# Computed edits to a two-helix minibinder at the Trm112-family surface

## The target and its site

The target was a bacterial Trm112 family protein, and the chain shown may be a single domain of it. Proteins of this family are best known as small activating partners of methyltransferases.

Target sequence: MSGLNPELLEILVCPDTRRSLKLADASLVERVNQFIRSGKVTNRGGQKVTEPVDGGLTPEGSGPQLFYPIREEIPVLLVEEGISLESLKD

The binder was a 70-residue minibinder that met the target through two helices.

Starting sequence: QKMSNSSNEDKIKRAKNLFDELFKKIEKYFKKKKKKKKSKKESEELAKLAEKKMKAFIRQFGIFLKMLQQ

The site combined a greasy surface with an acidic rim. The target's Leu8, Ile11, Leu12, Val13, Ile74, Pro75, Leu77 and Leu78 supplied the hydrophobic part, while Glu7, Glu51, Glu72, Glu73 and Glu80 supplied negative charge. In the starting model, binder Leu18, Phe19 and Leu22 on helix 1 and Phe57, Gln60 and Phe64 on helix 2 covered the greasy part. Binder Arg14, Lys25, Lys32 and Lys52 paired with acids around it.

Every structure and outcome below is a model's prediction, not a laboratory measurement. Each candidate was built on the best design so far, called the parent sequence, and carried two edits, so an effect could rarely be assigned to one of them.

## The hydrophobic centre and its flanks

The first candidate combined F57W and F64Y, both on helix 2. In the parent sequence, Phe57 packed on target Leu12, Pro75 and Leu77, and Phe64 lay against target Ile11. Entry — F57W with F64Y, binder against the target: a large predicted regression, so the parent sequence was kept. Trp57 still met Leu12 and Pro75 but lost Leu77, and Tyr64 stayed on Ile11. The added hydroxyl beside a greasy Ile11 may have been unfavourable, though the modest contact changes did not explain so large a drop.

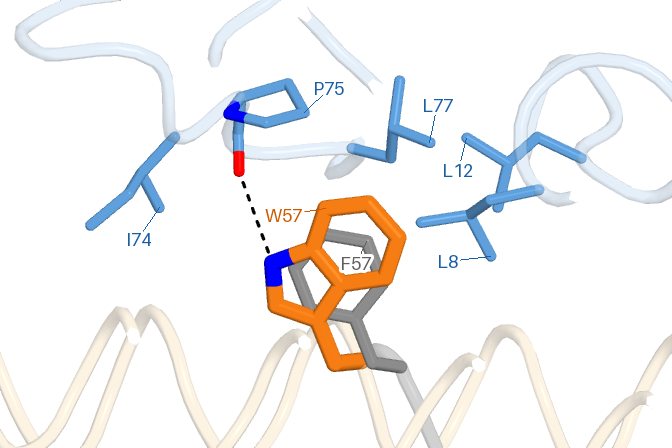
Close-up of F57W (old side chain gray, new one orange) near target Leu8, Leu12, Ile74, Pro75 and Leu77 (blue). The close-ups each come from a single predicted structure, whose polar contacts are dashed; the description keeps to bonds found in a majority of the models.

The next candidate carried L22E and K25S on helix 1. Leu22 had packed on target Leu8, and Lys25 had formed a salt bridge with target Glu73. The predicted effect on target engagement was a large reduction relative to the parent sequence, which stayed in place. The model gave no reliable placement from which to read new contacts. A likely reason is charge: one edit put an acid beside a leucine, and the other removed a positive partner for Glu73.

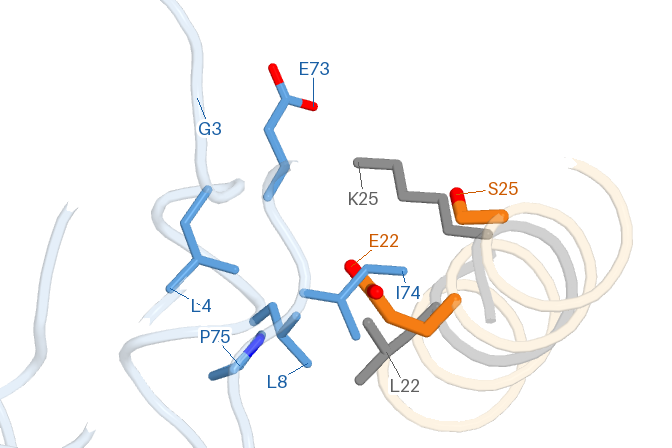
Close-up of L22E and K25S near target Gly3, Leu4, Leu8, Glu73, Ile74 and Pro75.

L18I and Q60L came next. Leu18 had packed on target Asn5, Glu7 and Leu8. Gln60 had rested on target Leu12, Val13 and Leu77 while its side chain hydrogen-bonded to the backbone of Val13. Scoring of the pair placed it far below the parent sequence, by prediction, and neither edit was adopted. No trustworthy contacts were modelled. Leucine cannot form the hydrogen bond that Gln60 made, which may have contributed, but the share due to L18I remained unknown.

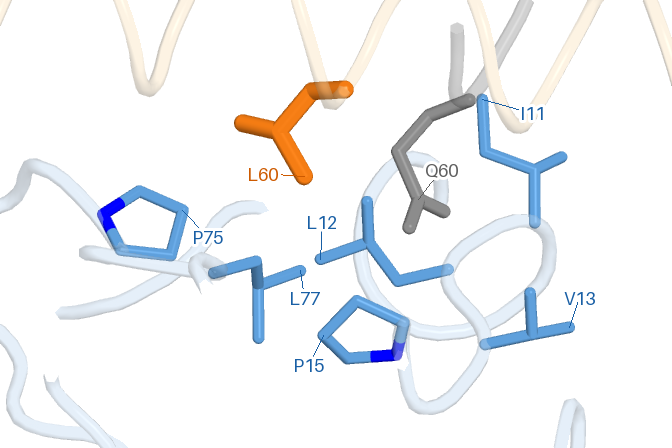
Close-up of Q60L near target Ile11, Leu12, Val13, Pro15, Pro75 and Leu77.

## The Ile74 to Glu81 stretch

The following candidate paired I26W on helix 1 with K52Y on helix 2. Ile26 had packed on target Ile74. Lys52 had packed on target Leu78 and formed a salt bridge with target Glu80. Entry — I26W with K52Y, binder against the target: predicted to be much worse than the parent sequence, which was retained. Trp26 kept Ile74, and Tyr52 packed on Leu78 and Glu81 with a hydrogen bond to Glu81. Elsewhere, binder Phe57 gave up Leu12 and Pro75 for Ile74, and Phe19 lost Leu8. The loss of the charge pair with Glu80, together with this disturbed hydrophobic packing, plausibly lay behind the result.

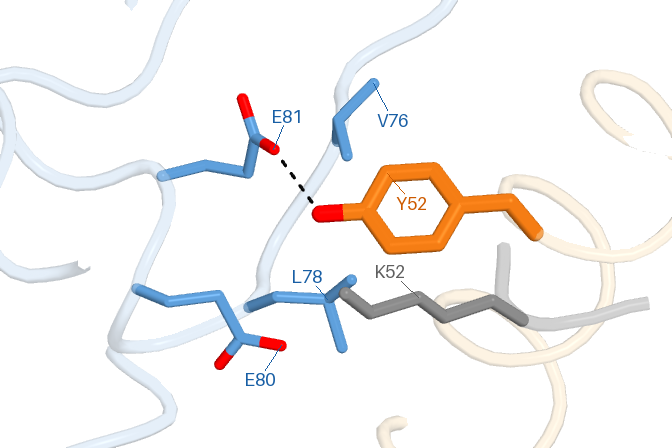
Close-up of K52Y near target Val76, Leu78, Glu80 and Glu81.

Y29M and F57K were then tried together. Tyr29, on helix 1, had packed on target Glu72 and Ile74, and Phe57 still covered target Leu12, Pro75 and Leu77. Predicted target engagement was strongly reduced relative to the parent sequence, which was left unchanged. The modelled arrangement was too uncertain to assign contacts. The lysine probably mattered, since it set a charge where an aromatic ring had covered three hydrophobic residues.

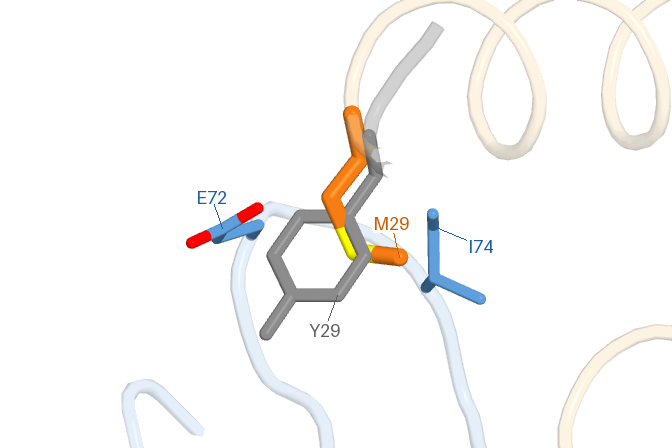
Close-up of Y29M near target Glu72 and Ile74.

Another candidate held A56D and F57Y, neighbours on helix 2. Ala56 had packed on target Leu78, with Phe57 in its usual place over target Leu12, Pro75 and Leu77. Scoring of this pair placed it well below the parent sequence in the computed ranking, and it was set aside. Its binding arrangement could not be read with confidence. Aspartate is larger than alanine and charged, a poor match for Leu78, although the tyrosine hydroxyl may also have been unwelcome.

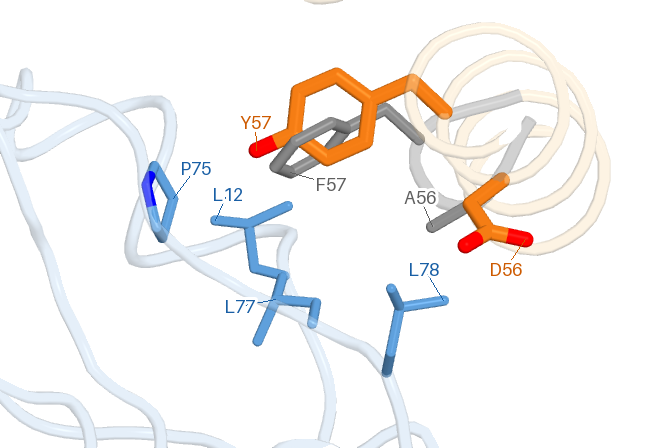
Close-up of F57Y and A56D, laid onto the earlier design's pose, near target Leu12, Pro75, Leu77 and Leu78.

## Helix 1 between Leu8 and the acidic loop

L22V and Y29R were both helix 1 edits. Leu22 had packed on target Leu8, and Tyr29 on target Glu72 and Ile74. Entry — L22V with Y29R, binder against the target: a plain predicted improvement. Both edits were carried forward into a new parent sequence. Val22 kept its contact with Leu8. Arg29 still packed on Glu72 and Ile74, and added salt bridges to Glu72 and Glu73 plus a hydrogen bond to the backbone of Glu72. A positive side chain facing acids is the likelier source of the gain, but the two edits were not separated.

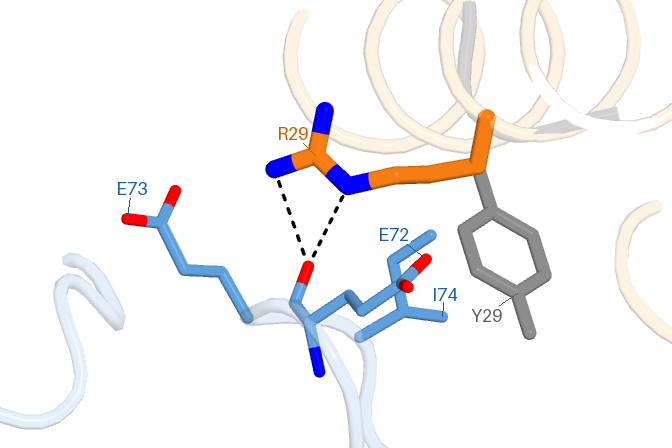
Close-up of Y29R near target Glu72, Glu73 and Ile74.

On this parent sequence, A56K was joined with K66L, both on helix 2. Ala56 packed on target Leu78, while Lys66 had no steady target contact. The predicted effect on target engagement was a severe reduction, and the parent sequence stood. No dependable set of contacts emerged. Lysine is much bulkier than alanine and brings charge towards Leu78, a possible cause; the contribution of K66L could not be judged.

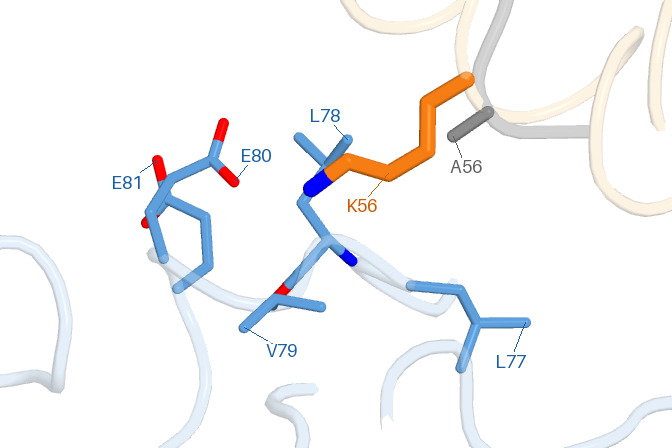
Close-up of A56K, laid onto the earlier design's pose, near target Leu77, Leu78, Val79, Glu80 and Glu81.

F19A and K33H followed on helix 1. Phe19 had packed on target Leu8, Ile11 and Leu12, and Lys33 had only grazed target Glu72. Scoring placed the pair far below the parent sequence, again by prediction, and the parent was kept. Ala19 made no steady contact. His33 gained packing and a hydrogen bond with Glu72, Lys25 packed on Glu73, and Lys53 reached Ile74, but Phe57 lost Leu77. Since the histidine only gained contacts, the missing phenylalanine ring is the more probable culprit.

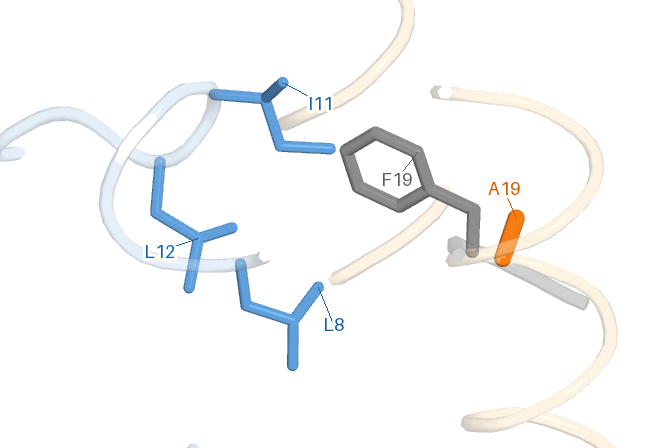
Close-up of F19A near target Leu8, Ile11 and Leu12.

## The acidic rim and the Val13 backbone

R29A was combined with Q60K. Arg29 had bridged target Glu72 and Glu73, and Gln60 packed on target Leu12 and Leu77 with its hydrogen bond to the Val13 backbone. Entry — R29A with Q60K, binder against the target: a steep predicted fall from the parent sequence, which did not change. New contacts could not be assigned. Alanine is neutral and short, so it could not replace the arginine's charge pairs; the lysine may have added to the harm.

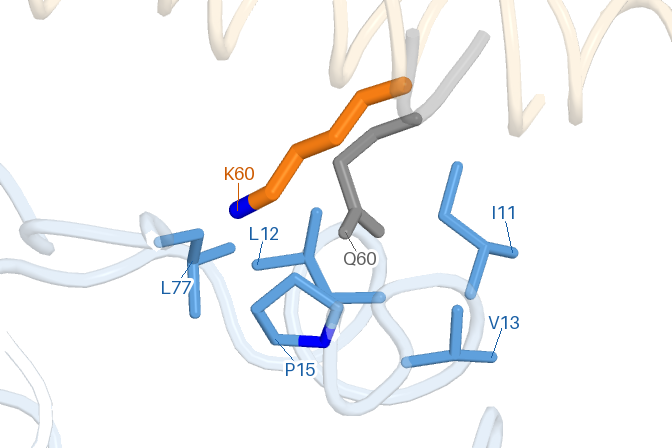
Close-up of Q60K, laid onto the earlier design's pose, near target Ile11, Leu12, Val13, Pro15 and Leu77.

The next pair was K25E on helix 1 and A56L on helix 2. In this parent sequence Lys25 bridged target Glu73, packed on target Ile74 and hydrogen-bonded to the backbone of target Gly3, while Ala56 sat on target Leu78. Predicted engagement fell far short of the parent sequence, and both edits were dropped. The complex was not modelled clearly enough to show replacements. Glutamate would repel Glu73 where lysine attracted it, a reasonable partial explanation; leucine's extra size at position 56 was another candidate cause.

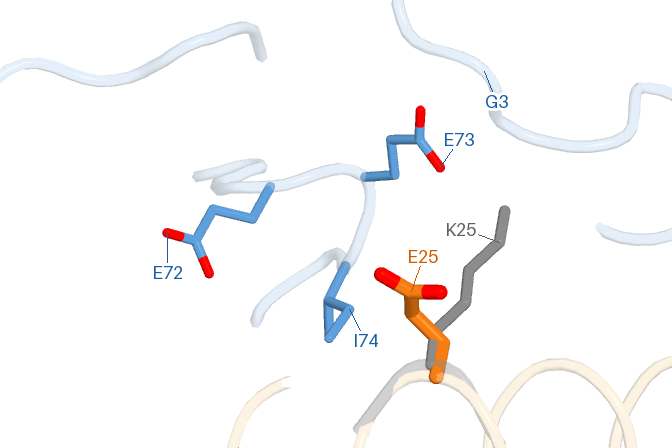
Close-up of K25E, laid onto the earlier design's pose, near target Gly3, Glu72, Glu73 and Ile74.

R14V and A15E altered adjacent helix 1 residues. Arg14 had formed a salt bridge with target Glu7, and Ala15 had made only marginal contact with target Ile11. Scoring of the two edits placed them a long way below the parent sequence in the prediction, and the parent remained. No contacts could be trusted. Together the edits removed a positive charge and added a negative one near Glu7, which probably disfavoured the approach.

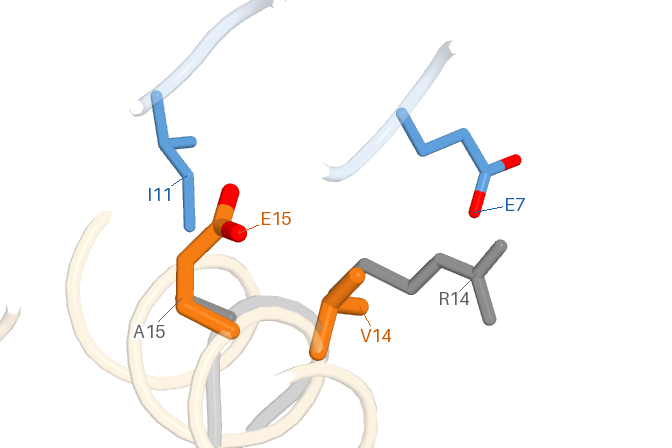
Close-up of A15E and R14V near target Glu7 and Ile11.

K25E then appeared with a different partner, Q60H. As before, Lys25 bridged target Glu73, and Gln60 hydrogen-bonded to the Val13 backbone while packing on target Leu12 and Leu77. Entry — K25E with Q60H, binder against the target: another large predicted loss, with the parent sequence retained. The model again left the contacts unresolved. Charge repulsion between Glu25 and Glu73 would fit both candidates containing K25E, though each had a second edit.

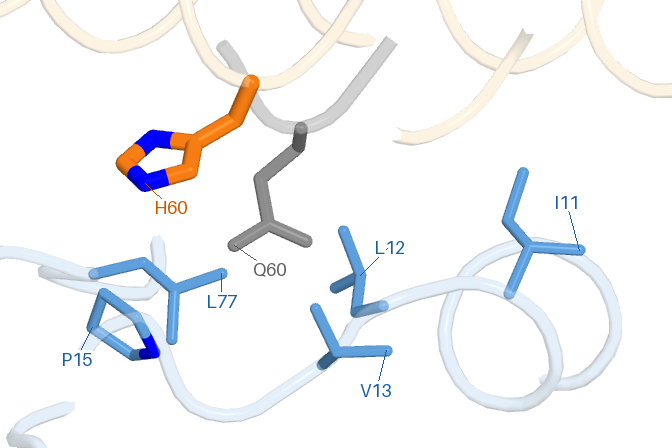
Close-up of Q60H, laid onto the earlier design's pose, near target Ile11, Leu12, Val13, Pro15 and Leu77.

## The Leu12 and Pro75 surface with its neighbours

R14N was paired with F57W, an edit seen earlier beside F64Y. Arg14 held its salt bridge with target Glu7, and Phe57 packed on target Leu12, Pro75 and Leu77. The predicted effect on target engagement was comparable to the parent sequence, so neither edit was carried forward. Asn14 hydrogen-bonded to Glu7. Trp57 kept all three old contacts, added Leu8 and Ile74, and hydrogen-bonded to the Pro75 backbone. Trp57's wider contact may have offset the loss of charge at position 14, but this balance is only an inference.

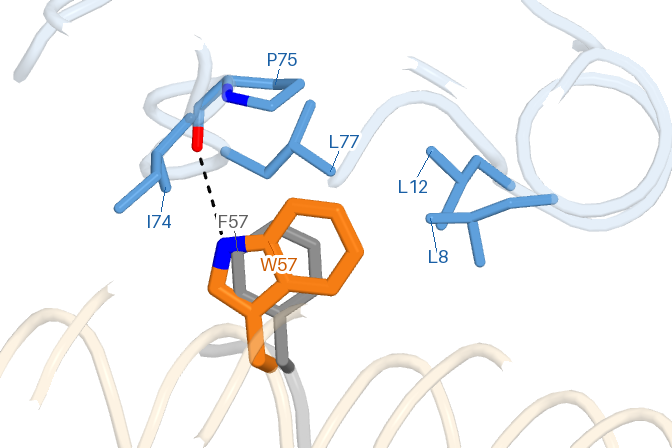
Close-up of F57W near target Leu8, Leu12, Ile74, Pro75 and Leu77.

I26L and Q60K formed the next candidate. Ile26 had packed on target Ile74, and Gln60 had its usual contacts with target Leu12, Leu77 and the Val13 backbone. Scoring placed this pair far below the parent sequence, a predicted result that left the parent untouched. No firm interface was modelled. I26L is a mild change between similar greasy residues, so the lysine's charge beside Leu12 and Leu77 is the more suspect feature, without being proven responsible.

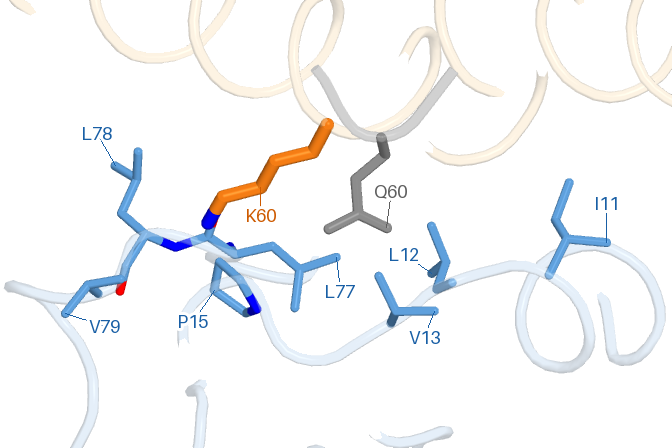
Close-up of Q60K, laid onto the earlier design's pose, near target Ile11, Leu12, Val13, Pro15, Leu77, Leu78 and Val79.

K25H and F57W were tested together next. Lys25 had bridged target Glu73, packed on target Ile74 and bonded to the Gly3 backbone; Phe57 had covered target Leu12, Pro75 and Leu77. Entry — K25H with F57W, binder against the target: a plain predicted regression, and the parent sequence was kept. His25 retained Ile74 and hydrogen-bonded to the Glu72 backbone, but lost the salt bridge. Trp57 gained Leu8, Ile74 and a Pro75 backbone hydrogen bond while losing Leu77. Arg29 also lost its bond to the Glu72 backbone. Histidine's weaker positive charge may explain part of the decline.

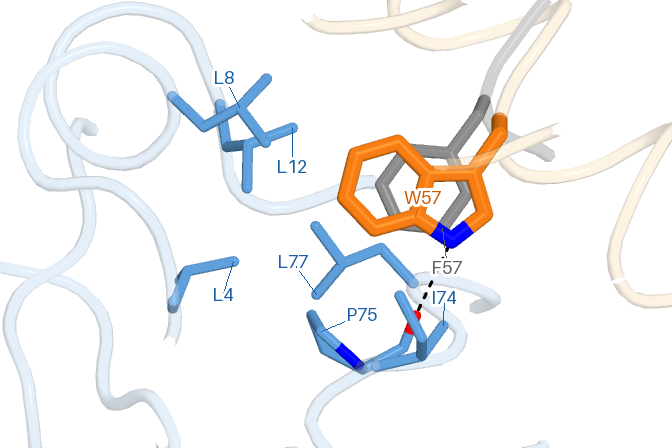
Close-up of F57W near target Leu4, Leu8, Leu12, Ile74, Pro75 and Leu77.

## The Glu72 end of helix 1

Q1H, in the loop at the binder's start, was joined with K32R on helix 1. Neither Gln1 nor Lys32 had a steady contact in the parent sequence. Predicted target engagement was improved, plainly, and both edits entered a new parent sequence. His1 still touched nothing. Arg32 formed a salt bridge with target Glu72, and Arg29 gained one with target Glu51 while losing its hydrogen bond to the Glu72 backbone. The added charge pairing makes K32R the likelier contributor, although Q1H was never tested alone.

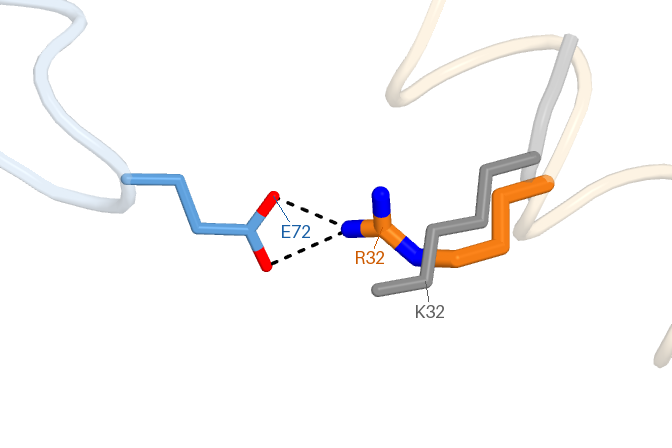
Close-up of K32R near target Glu72.

R29I and Q60F were then combined. Arg29 bridged target Glu51 and Glu72 and packed on Ile74; Gln60 packed on target Leu12, Val13 and Leu77 and bonded to the Val13 backbone. Scoring placed the pair far below the parent sequence, by prediction, and the parent was retained. No secure contacts were modelled. Both replacements are hydrophobic, so neither could supply the charge pairs or the polar side-chain bond, a likely reason for the fall.

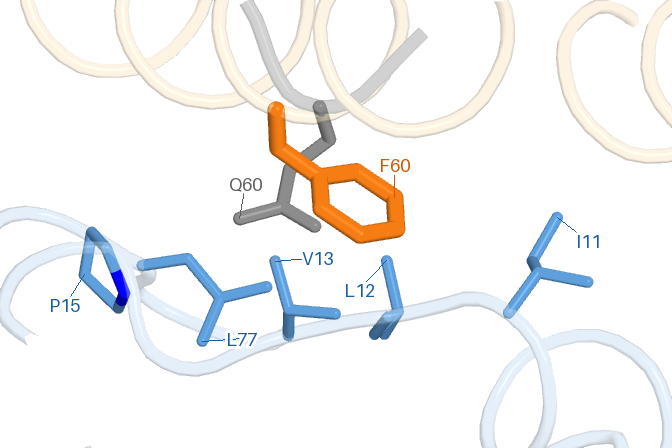
Close-up of Q60F, laid onto the earlier design's pose, near target Ile11, Leu12, Val13, Pro15 and Leu77.

## The final complex

The best design was therefore the parent sequence carrying Q1H, L22V, Y29R and K32R. It was predicted to be far better than the starting sequence, with a confidently modelled interface.

Final sequence: HKMSNSSNEDKIKRAKNLFDEVFKKIEKRFKRKKKKKKSKKESEELAKLAEKKMKAFIRQFGIFLKMLQQ

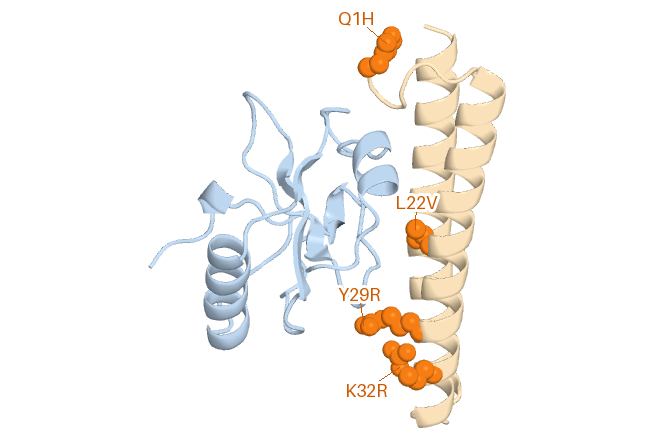
The whole final complex, with the target pale blue, the binder pale orange and the side chains that differ from the start shown as orange spheres.

## What this target wants from a binder

The predictions favored a greasy core ringed by positive charge. On helix 1, Phe19 covered target Leu8, Ile11 and Leu12, and shrinking it to alanine coincided with a large loss. Position 22 accepted valine in an improved candidate, whereas glutamate appeared in a poor one. On helix 2, an aromatic residue suited position 57: tryptophan ranged from level to far worse depending on its partner and parent sequence, while lysine and tyrosine appeared only in much weaker candidates.

Facing the acidic rim, arginine at positions 29 and 32 was favored near target Glu72. Methionine, alanine and isoleucine at position 29 all accompanied large losses. Lysine at position 25 suited Glu73 better than serine, glutamate or histidine did, as far as paired edits can show. At position 14, asparagine was tolerated beside F57W, so a polar partner for Glu7 may suffice.

Two helix 2 positions seemed especially restrictive. Gln60 combined greasy packing with a hydrogen bond to the Val13 backbone, and leucine, lysine, histidine and phenylalanine there all came with large losses. Ala56 lay against Leu78, and aspartate, lysine and leucine fared no better, which suggests that a small residue is needed. Every one of these replacements had a partner edit, so the lessons remain provisional. The predictions advise against adding negative charge near the target's glutamates, placing charge over its leucines, or trading Gln60 for a purely greasy side chain.